# Designing a minibinder for a DUF2283 protein

The target is a DUF2283 domain-containing protein from Pseudonocardiaceae.

Target sequence: MHWEYSPDSDAAYLHLTRAEPAAGRESIEVPVPDAVTSAVVLDWQDGILVGIEVQRASTVLDPDLLARAMRPGQT

Starting binder: MSKELKKLVEEKKAEAMKEFKKEVEASGLKLTRIAQTFIYDLTDGKNTYELFVFAEAELDKDTGKYDLRNYKKVVKTN

Folding the sequences together gives this model.
């Protein structure tokens, strides 16, 4: 389980499984508080929650978390 | 939200997704996931708003094509 963060797009992704994401996952946006200007999206595969996407992540996630997150393409 | 504002929101969403699709196509299939937020200032003549369009592309390895999605939020600013 690890965070991936792209500073260029300010998008973060929490991987909840070790498997690579398969296409055809069901992505569901969840409600956020009225004052929040980010999007939070849950990715489901075969009834399993496999990931969480956060756009405008720097506005809603801990800066220390984003600083430690992996960059896209790192393993 | 007024009928005029709803129309403008849909127009700006379509504009954002057209631009996003160009960026995704230029990426050359190197990334499994691409995301971008587009922000627009809008008015219906009475109030002011910000529109956030959250664009996402996910690579479908079976088809070799990106699946595109978007989400939106409108926030009143006055």
């Amino acid at each position: 389980m690890h965070w991936e963060y792209s500073p260029d797009s300010d998008a973060a992704y929490l991987h909840l499984t070790r498997a690579e994401p398969a296409a055809g996952r069901e992505s569901i946006e969840v409600p956020v508080p009225d004052a929040v200007t980010s999007a939070v999206v849950l990715d489901w595969q075969d009834g399993i929650l496999v990931g969480i996407e956060v756009q405008r992540a720097s506005t809603v996630l801990d800066p220390d978390l984003l600083a430690r997150a992996m960059r896209p393409g790192q393993t | 939200m007024s009928k005029e504002l709803k129309k403008l929101v849909e127009e700006k969403k379509a504009e954002a997704m057209k631009e996003f699709k160009k960026e995704v196509e230029a990426s050359g299939l190197k990334l499994t996931r691409i995301a971008q937020t587009f922000i627009y200032d809008l008015t219906d003549g009475k109030n002011t708003y910000e529109l956030f369009v959250f664009a996402e592309a996910e690579l479908d390895k079976d088809t070799g094509k990106y699946d595109l999605r978007n989400y939106k939020k409108v926030v009143k600013t006055n």

All structures and binding outcomes here come from computation, not from experiment.

## Along the binder's second strand

The first candidate changes the binder's phenylalanine 52 to tyrosine and aspartate 60 to tyrosine, and is predicted to bind more tightly than the start. Both sit on the second strand. Tyr52 rests against target Thr37 and Arg56, just as phenylalanine does. Asp60 reaches only target Ala23, whereas Tyr60 covers Pro21, Ala22, Ala23 and Arg25, and neighbouring binder Lys61 gains a backbone hydrogen bond with target Pro21.

A broad ring plausibly suits this proline and alanine loop better than a small charged group, though neither change is tested alone. Both are carried forward in the parent, the running best from which each candidate is made.

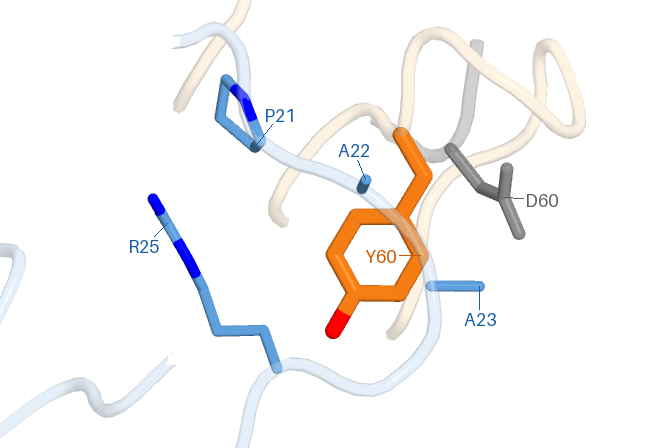
Aspartate 60 to tyrosine, with the old side chain gray, the new one orange, and target Pro21, Ala22, Ala23 and Arg25 blue. The close-ups each come from a single predicted structure, whose polar contacts are dashed; some don't hold up in repeat predictions, and the text doesn't count them.

## The helix and the flanking strands

Changing serine 27 to aspartate and threonine 32 to aspartate leaves predicted binding about the same. These binder positions, in the first helix and a loop, make no lasting contact with the target before or after, so the added charges probably have little to act on. The parent stays.

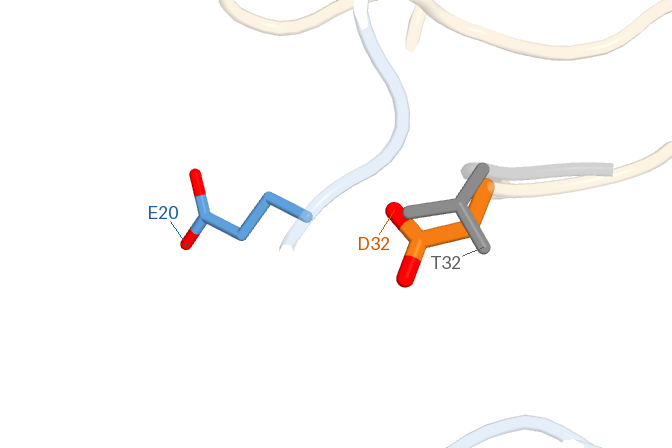
Threonine 32 to aspartate, shown with target Glu20.

Next come threonine 37 to arginine and arginine 69 to methionine, which together are expected to hurt binding badly. In the parent, binder Thr37 on the first strand hydrogen-bonds to target Gln55 and lies against target Arg56. Binder Arg69 on the third strand hydrogen-bonds to target Ser27.

The candidate has no reliable bound arrangement, so any explanation rests on the old contacts. Arginine at 37 could crowd and repel target Arg56, while methionine cannot donate a side-chain hydrogen bond to the serine. Both changes are dropped.

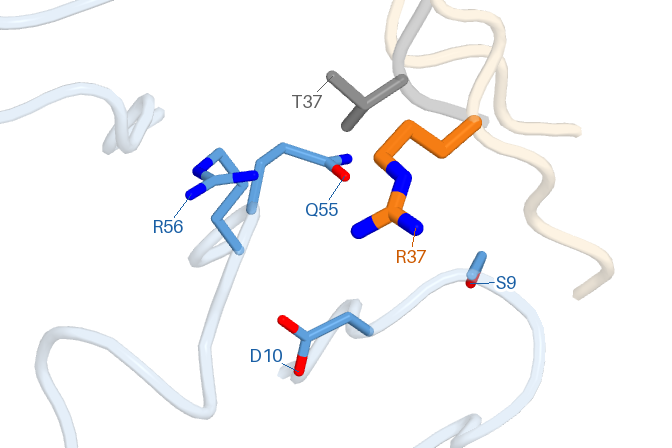
Threonine 37 to arginine, with target Ser9, Asp10, Gln55 and Arg56.

## The target's loops and Arg25

With tyrosine 52 to glutamine and glutamate 58 to aspartate, the binder is predicted to bind far more weakly, and the parent is retained. Binder Glu58, on the second strand, normally touches target Pro21 and forms a salt bridge, a close pairing of opposite charges, with target Arg25. Aspartate keeps the charge but is one carbon shorter and may not reach. Glutamine removes the ring that meets target Thr37 and Arg56. Either loss could matter, but the new complex is too uncertain to inspect.

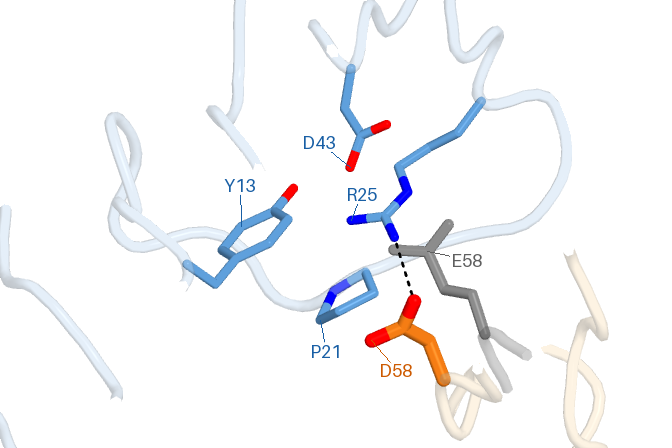
Glutamate 58 to aspartate among target Tyr13, Pro21, Arg25 and Asp43.

Changing leucine 59 to glutamate and tyrosine 60 to lysine is predicted to weaken binding. Binder Leu59 only grazes target Pro21, while Tyr60 covers the loop there. Neither replacement holds a steady contact, and binder Glu58 loses its packing against target Pro21 and Arg25. Lysine lacks a flat ring and may be unwelcome near the positive Arg25. A new salt bridge from binder Arg33 to target Glu53 apparently does not compensate, and the candidate is set aside.

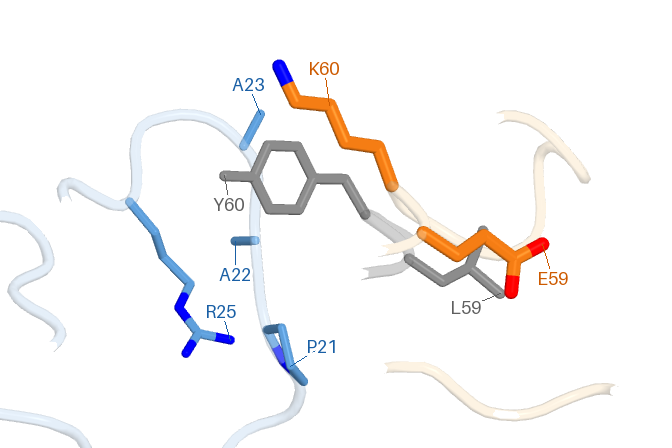
Tyrosine 60 to lysine and leucine 59 to glutamate, with target Pro21, Ala22, Ala23 and Arg25.

Another candidate takes tyrosine 52 to phenylalanine and tyrosine 60 to asparagine, and is expected to hurt binding. Binder Phe52 keeps the contacts with target Thr37 and Arg56. Asn60 merely brushes target Ala22 and Ala23, and the backbone bond between binder Lys61 and target Pro21 disappears. This roughly reverses the first candidate, and again suggests that position 60 matters more than the hydroxyl at 52. The parent keeps both tyrosines.

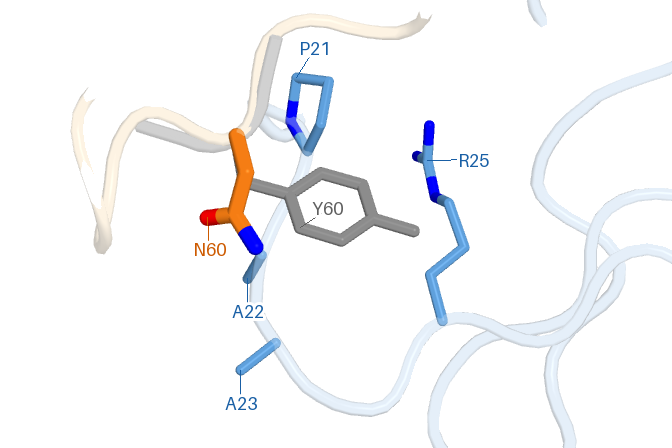
Tyrosine 60 to asparagine beside target Pro21, Ala22, Ala23 and Arg25.

Glutamate 58 to asparagine with lysine 73 to histidine is predicted to weaken binding, so neither is kept. Neutral Asn58 gives up the salt bridge to target Arg25, and binder Arg33 loses its hydrogen bond to target Tyr13 and its salt bridge to Asp43.

On the third strand, binder Lys73 hydrogen-bonds to the backbone of target Pro33, Asp34 and Val36. Its long reach and charged tip are well suited to a loop's carbonyl oxygens. His73 instead bonds to target Glu29 and the backbone of Ser38, a reminder that new hydrogen bonds need not repay lost ones.

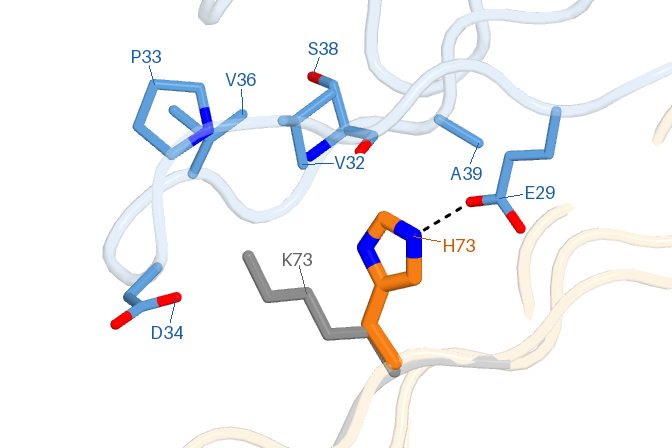
Lysine 73 to histidine, with target residues including Glu29, Pro33, Asp34, Val36 and Ser38.

## The centre of the interface and its edges

The candidate with tyrosine 52 to serine and alanine 55 to histidine is predicted to bind far more weakly. It cannot be placed on the target with confidence and is discarded. Serine is probably too small to replace the ring against target Thr37 and Arg56. Binder Ala55 makes a backbone hydrogen bond to target Gln55, which histidine could in principle keep, although its bulk might disturb the second strand.

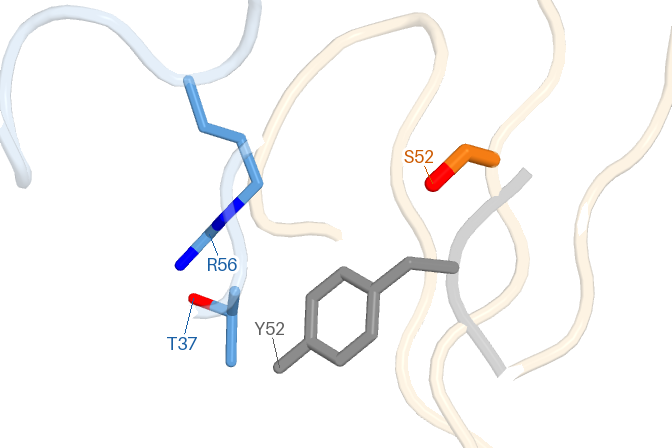
Tyrosine 52 to serine, overlaid on the parent's pose, with target Thr37 and Arg56.

Changing glutamate 56 to lysine and aspartate 62 to tyrosine is expected to hurt binding severely, and the parent stands. Binder Glu56, on the second strand, lies close to the like charges of target Asp43 and Glu53, so charge alone would favor lysine. Binder Asp62, in a loop, nestles against target Ala22 and Ala23 and hydrogen-bonds to the latter's backbone. A bulky tyrosine might spoil that fit, but with paired changes and no trustworthy model of the complex, the cause stays open.

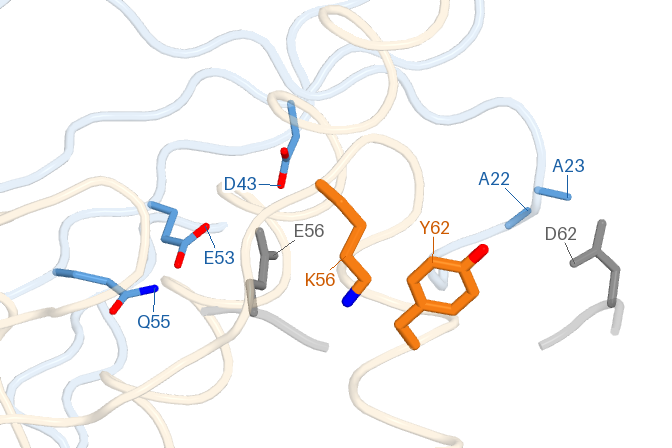
Glutamate 56 to lysine and aspartate 62 to tyrosine, overlaid on the parent's pose, with target Ala22, Ala23, Asp43, Glu53 and Gln55.

Phenylalanine 54 to valine, together with arginine 69 to isoleucine, is predicted to weaken binding greatly. Binder Phe54 extends from the second strand across target Thr37, Ser38, Ala39, Gln55 and Arg56. Valine is also hydrophobic but probably cannot fill that space, and isoleucine has no polar group to offer target Ser27. No dependable complex emerges, and both changes are left behind.

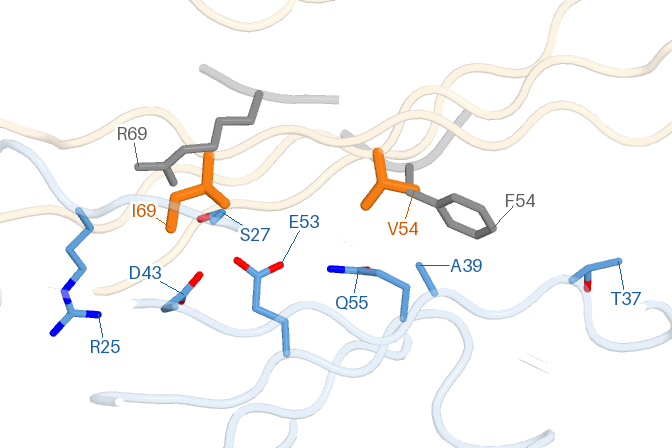
Phenylalanine 54 to valine and arginine 69 to isoleucine, with target residues including Ser27, Thr37, Ala39 and Gln55.

After phenylalanine 54 to histidine and tyrosine 60 to phenylalanine, the binder is predicted to bind far more weakly. Its placement is again uncertain, even though both positions stay aromatic. Histidine is smaller and more polar than phenylalanine, so this result and the valine one both fit a need for a large nonpolar ring at 54. The missing hydroxyl at 60 may also contribute. The parent is unchanged.

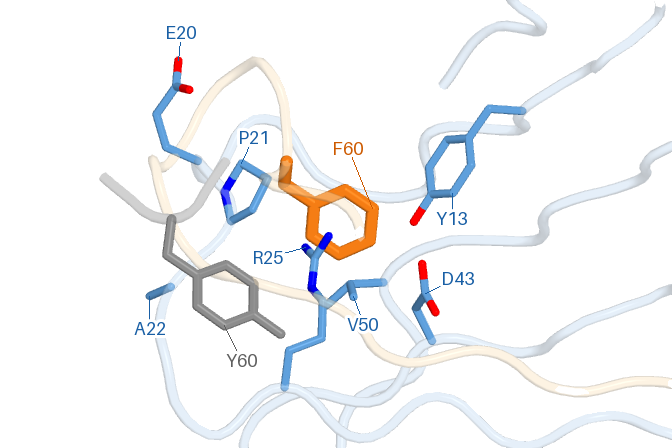
Tyrosine 60 to phenylalanine, overlaid on the parent's pose, with target residues including Glu20, Pro21, Ala22 and Arg25.

Tyrosine 60 to isoleucine and lysine 73 to leucine are together expected to hurt binding a great deal. Binder Ile60 still meets target Pro21, Ala22 and Ala23 but no longer reaches Arg25. Leu73 leans on target Thr37 and forfeits lysine's hydrogen bonds to the loop backbone. Binder Phe54 also loses touch with target Thr37, as binder Asp62 does with target Ala22. Nonpolar contact seems a poor substitute for the lysine's bonds, and the candidate goes no further.

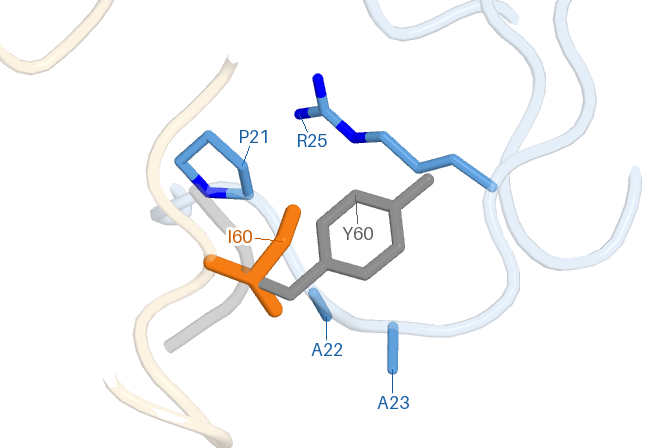
Tyrosine 60 to isoleucine, with target Pro21, Ala22, Ala23 and Arg25.

## Around the target's Asp43 and Glu53

Changing tyrosine 52 to arginine and glutamate 56 to alanine is predicted to weaken binding sharply. Binder Arg52 keeps contact with target Thr37 but loses target Arg56, perhaps through repulsion. Ala56 removes a negative charge from an acidic neighbourhood, yet only skims target Glu53 and Gln55. The whole binder shifts, and other contacts go too, including the backbone bond from binder Lys61 to target Pro21. Neither change is adopted.

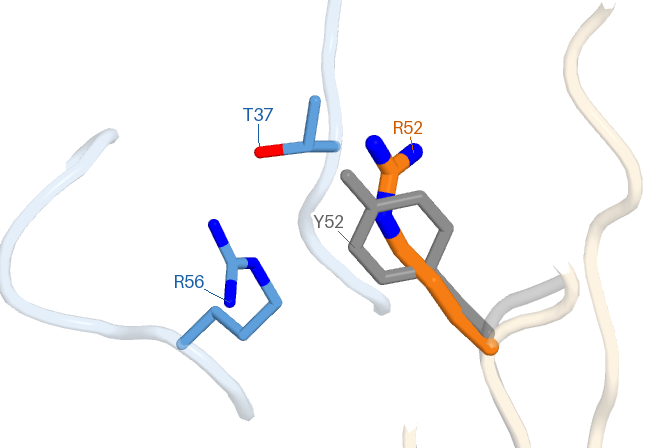
Tyrosine 52 to arginine beside target Thr37 and Arg56.

The candidate with threonine 48 to lysine and glutamate 56 to arginine is predicted to bind more tightly, and becomes the parent. Position 48, on the second strand, makes no stable target contact in either form. Binder Arg56 replaces glutamate's like-charge encounter with salt bridges to target Asp43 and Glu53. Elsewhere, binder Arg69 gains a hydrogen bond to the backbone of target Arg25, while binder Ala35 loses contact with target Gln55.

Charge pairing is the likeliest explanation, although it is not isolated. The earlier lysine at 56 may have been undone by its partner change, or arginine's broad, flat tip may span the acids better.

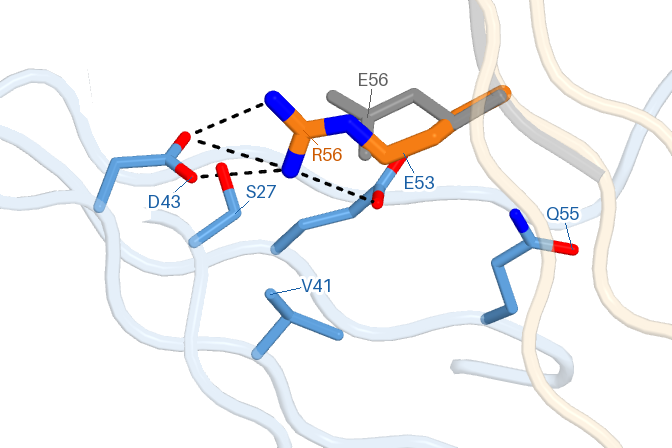
Glutamate 56 to arginine, with target Ser27, Val41, Asp43, Glu53 and Gln55.

## Along the binder's third strand

Leucine 68 to tyrosine and valine 74 to isoleucine are expected to make little difference to binding. Neither third-strand position engages the target steadily, before or after. Some contacts rearrange without an evident net effect: for example, binder Ala35 regains target Gln55, and binder Arg33 loses its salt bridge to target Asp43. The parent remains as it is.

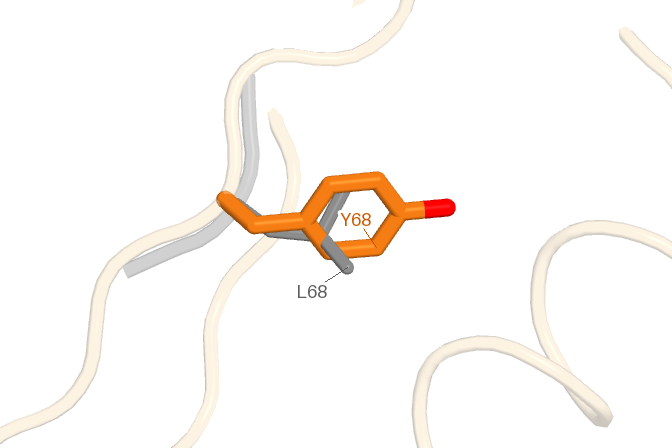
Leucine 68 to tyrosine, with no target residue near enough to be drawn.

Changing aspartate 41 to glutamate and arginine 69 to lysine is predicted to strengthen binding, and both changes are kept. Binder position 41, on the first strand, has no persistent target contact with either acid. In the parent, Arg69 lies against target Ser27 and hydrogen-bonds to the backbone of target Arg25. Lys69 both touches Ser27 and hydrogen-bonds to it. The shorter side chain may fit more comfortably, but arginine also makes that bond in an earlier parent, so the contacts do not fully explain the gain.

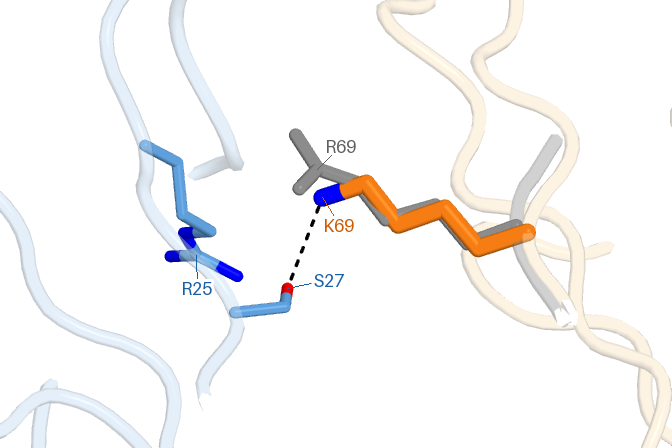
Arginine 69 to lysine, with target Arg25 and Ser27.

## The interface as a whole

This last candidate is the best overall, and is predicted to bind far more tightly than the start. It differs from the start in carrying Glu41, Lys48, Tyr52, Arg56, Tyr60 and Lys69.

Final binder: MSKELKKLVEEKKAEAMKEFKKEVEASGLKLTRIAQTFIYELTDGKNKYELYVFARAELYKDTGKYDLKNYKKVVKTN

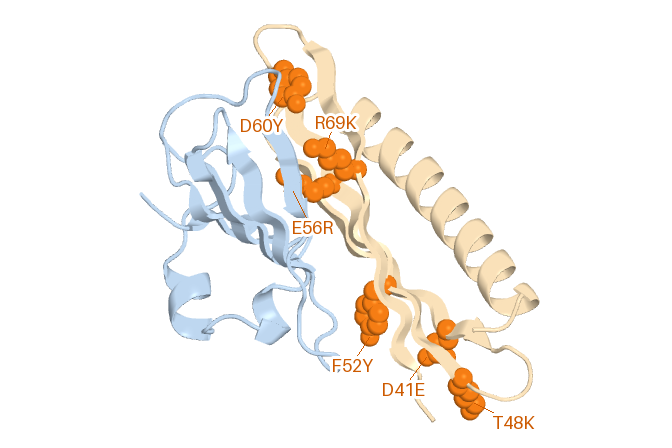
The final complex, with the target pale blue, the binder pale orange and the side chains that differ from the start as orange spheres.

Because the changes come in pairs, preferences at single positions remain inferences. On the binder's second strand, the predictions favor aromatic rings flanking matched charges. Tyrosine or phenylalanine at 52 meets target Thr37 and Arg56, phenylalanine at 54 fills the surface around target Ala39 and Gln55, and tyrosine at 60 covers the target's Pro21 loop. Between them, arginine at 56 pairs with target Asp43 and Glu53, and glutamate at 58 with target Arg25.

On the third strand, the predictions favor long hydrogen-bond donors: lysine at 69 for target Ser27, and lysine at 73 for the backbone of target Pro33, Asp34 and Val36. The first strand keeps a compact, polar threonine at 37 for target Gln55. Binder Arg33 bonds to target Tyr13, and binder Tyr71 rests on target Glu29 and Val41, though no alternatives are tested at either position.

The predictions disfavor candidates that shrink the rings or exchange them for polar side chains, shorten or neutralize binder Glu58, put nonpolar residues at 69 or 73, or bring arginine close to the target's Arg56 from position 37 or 52.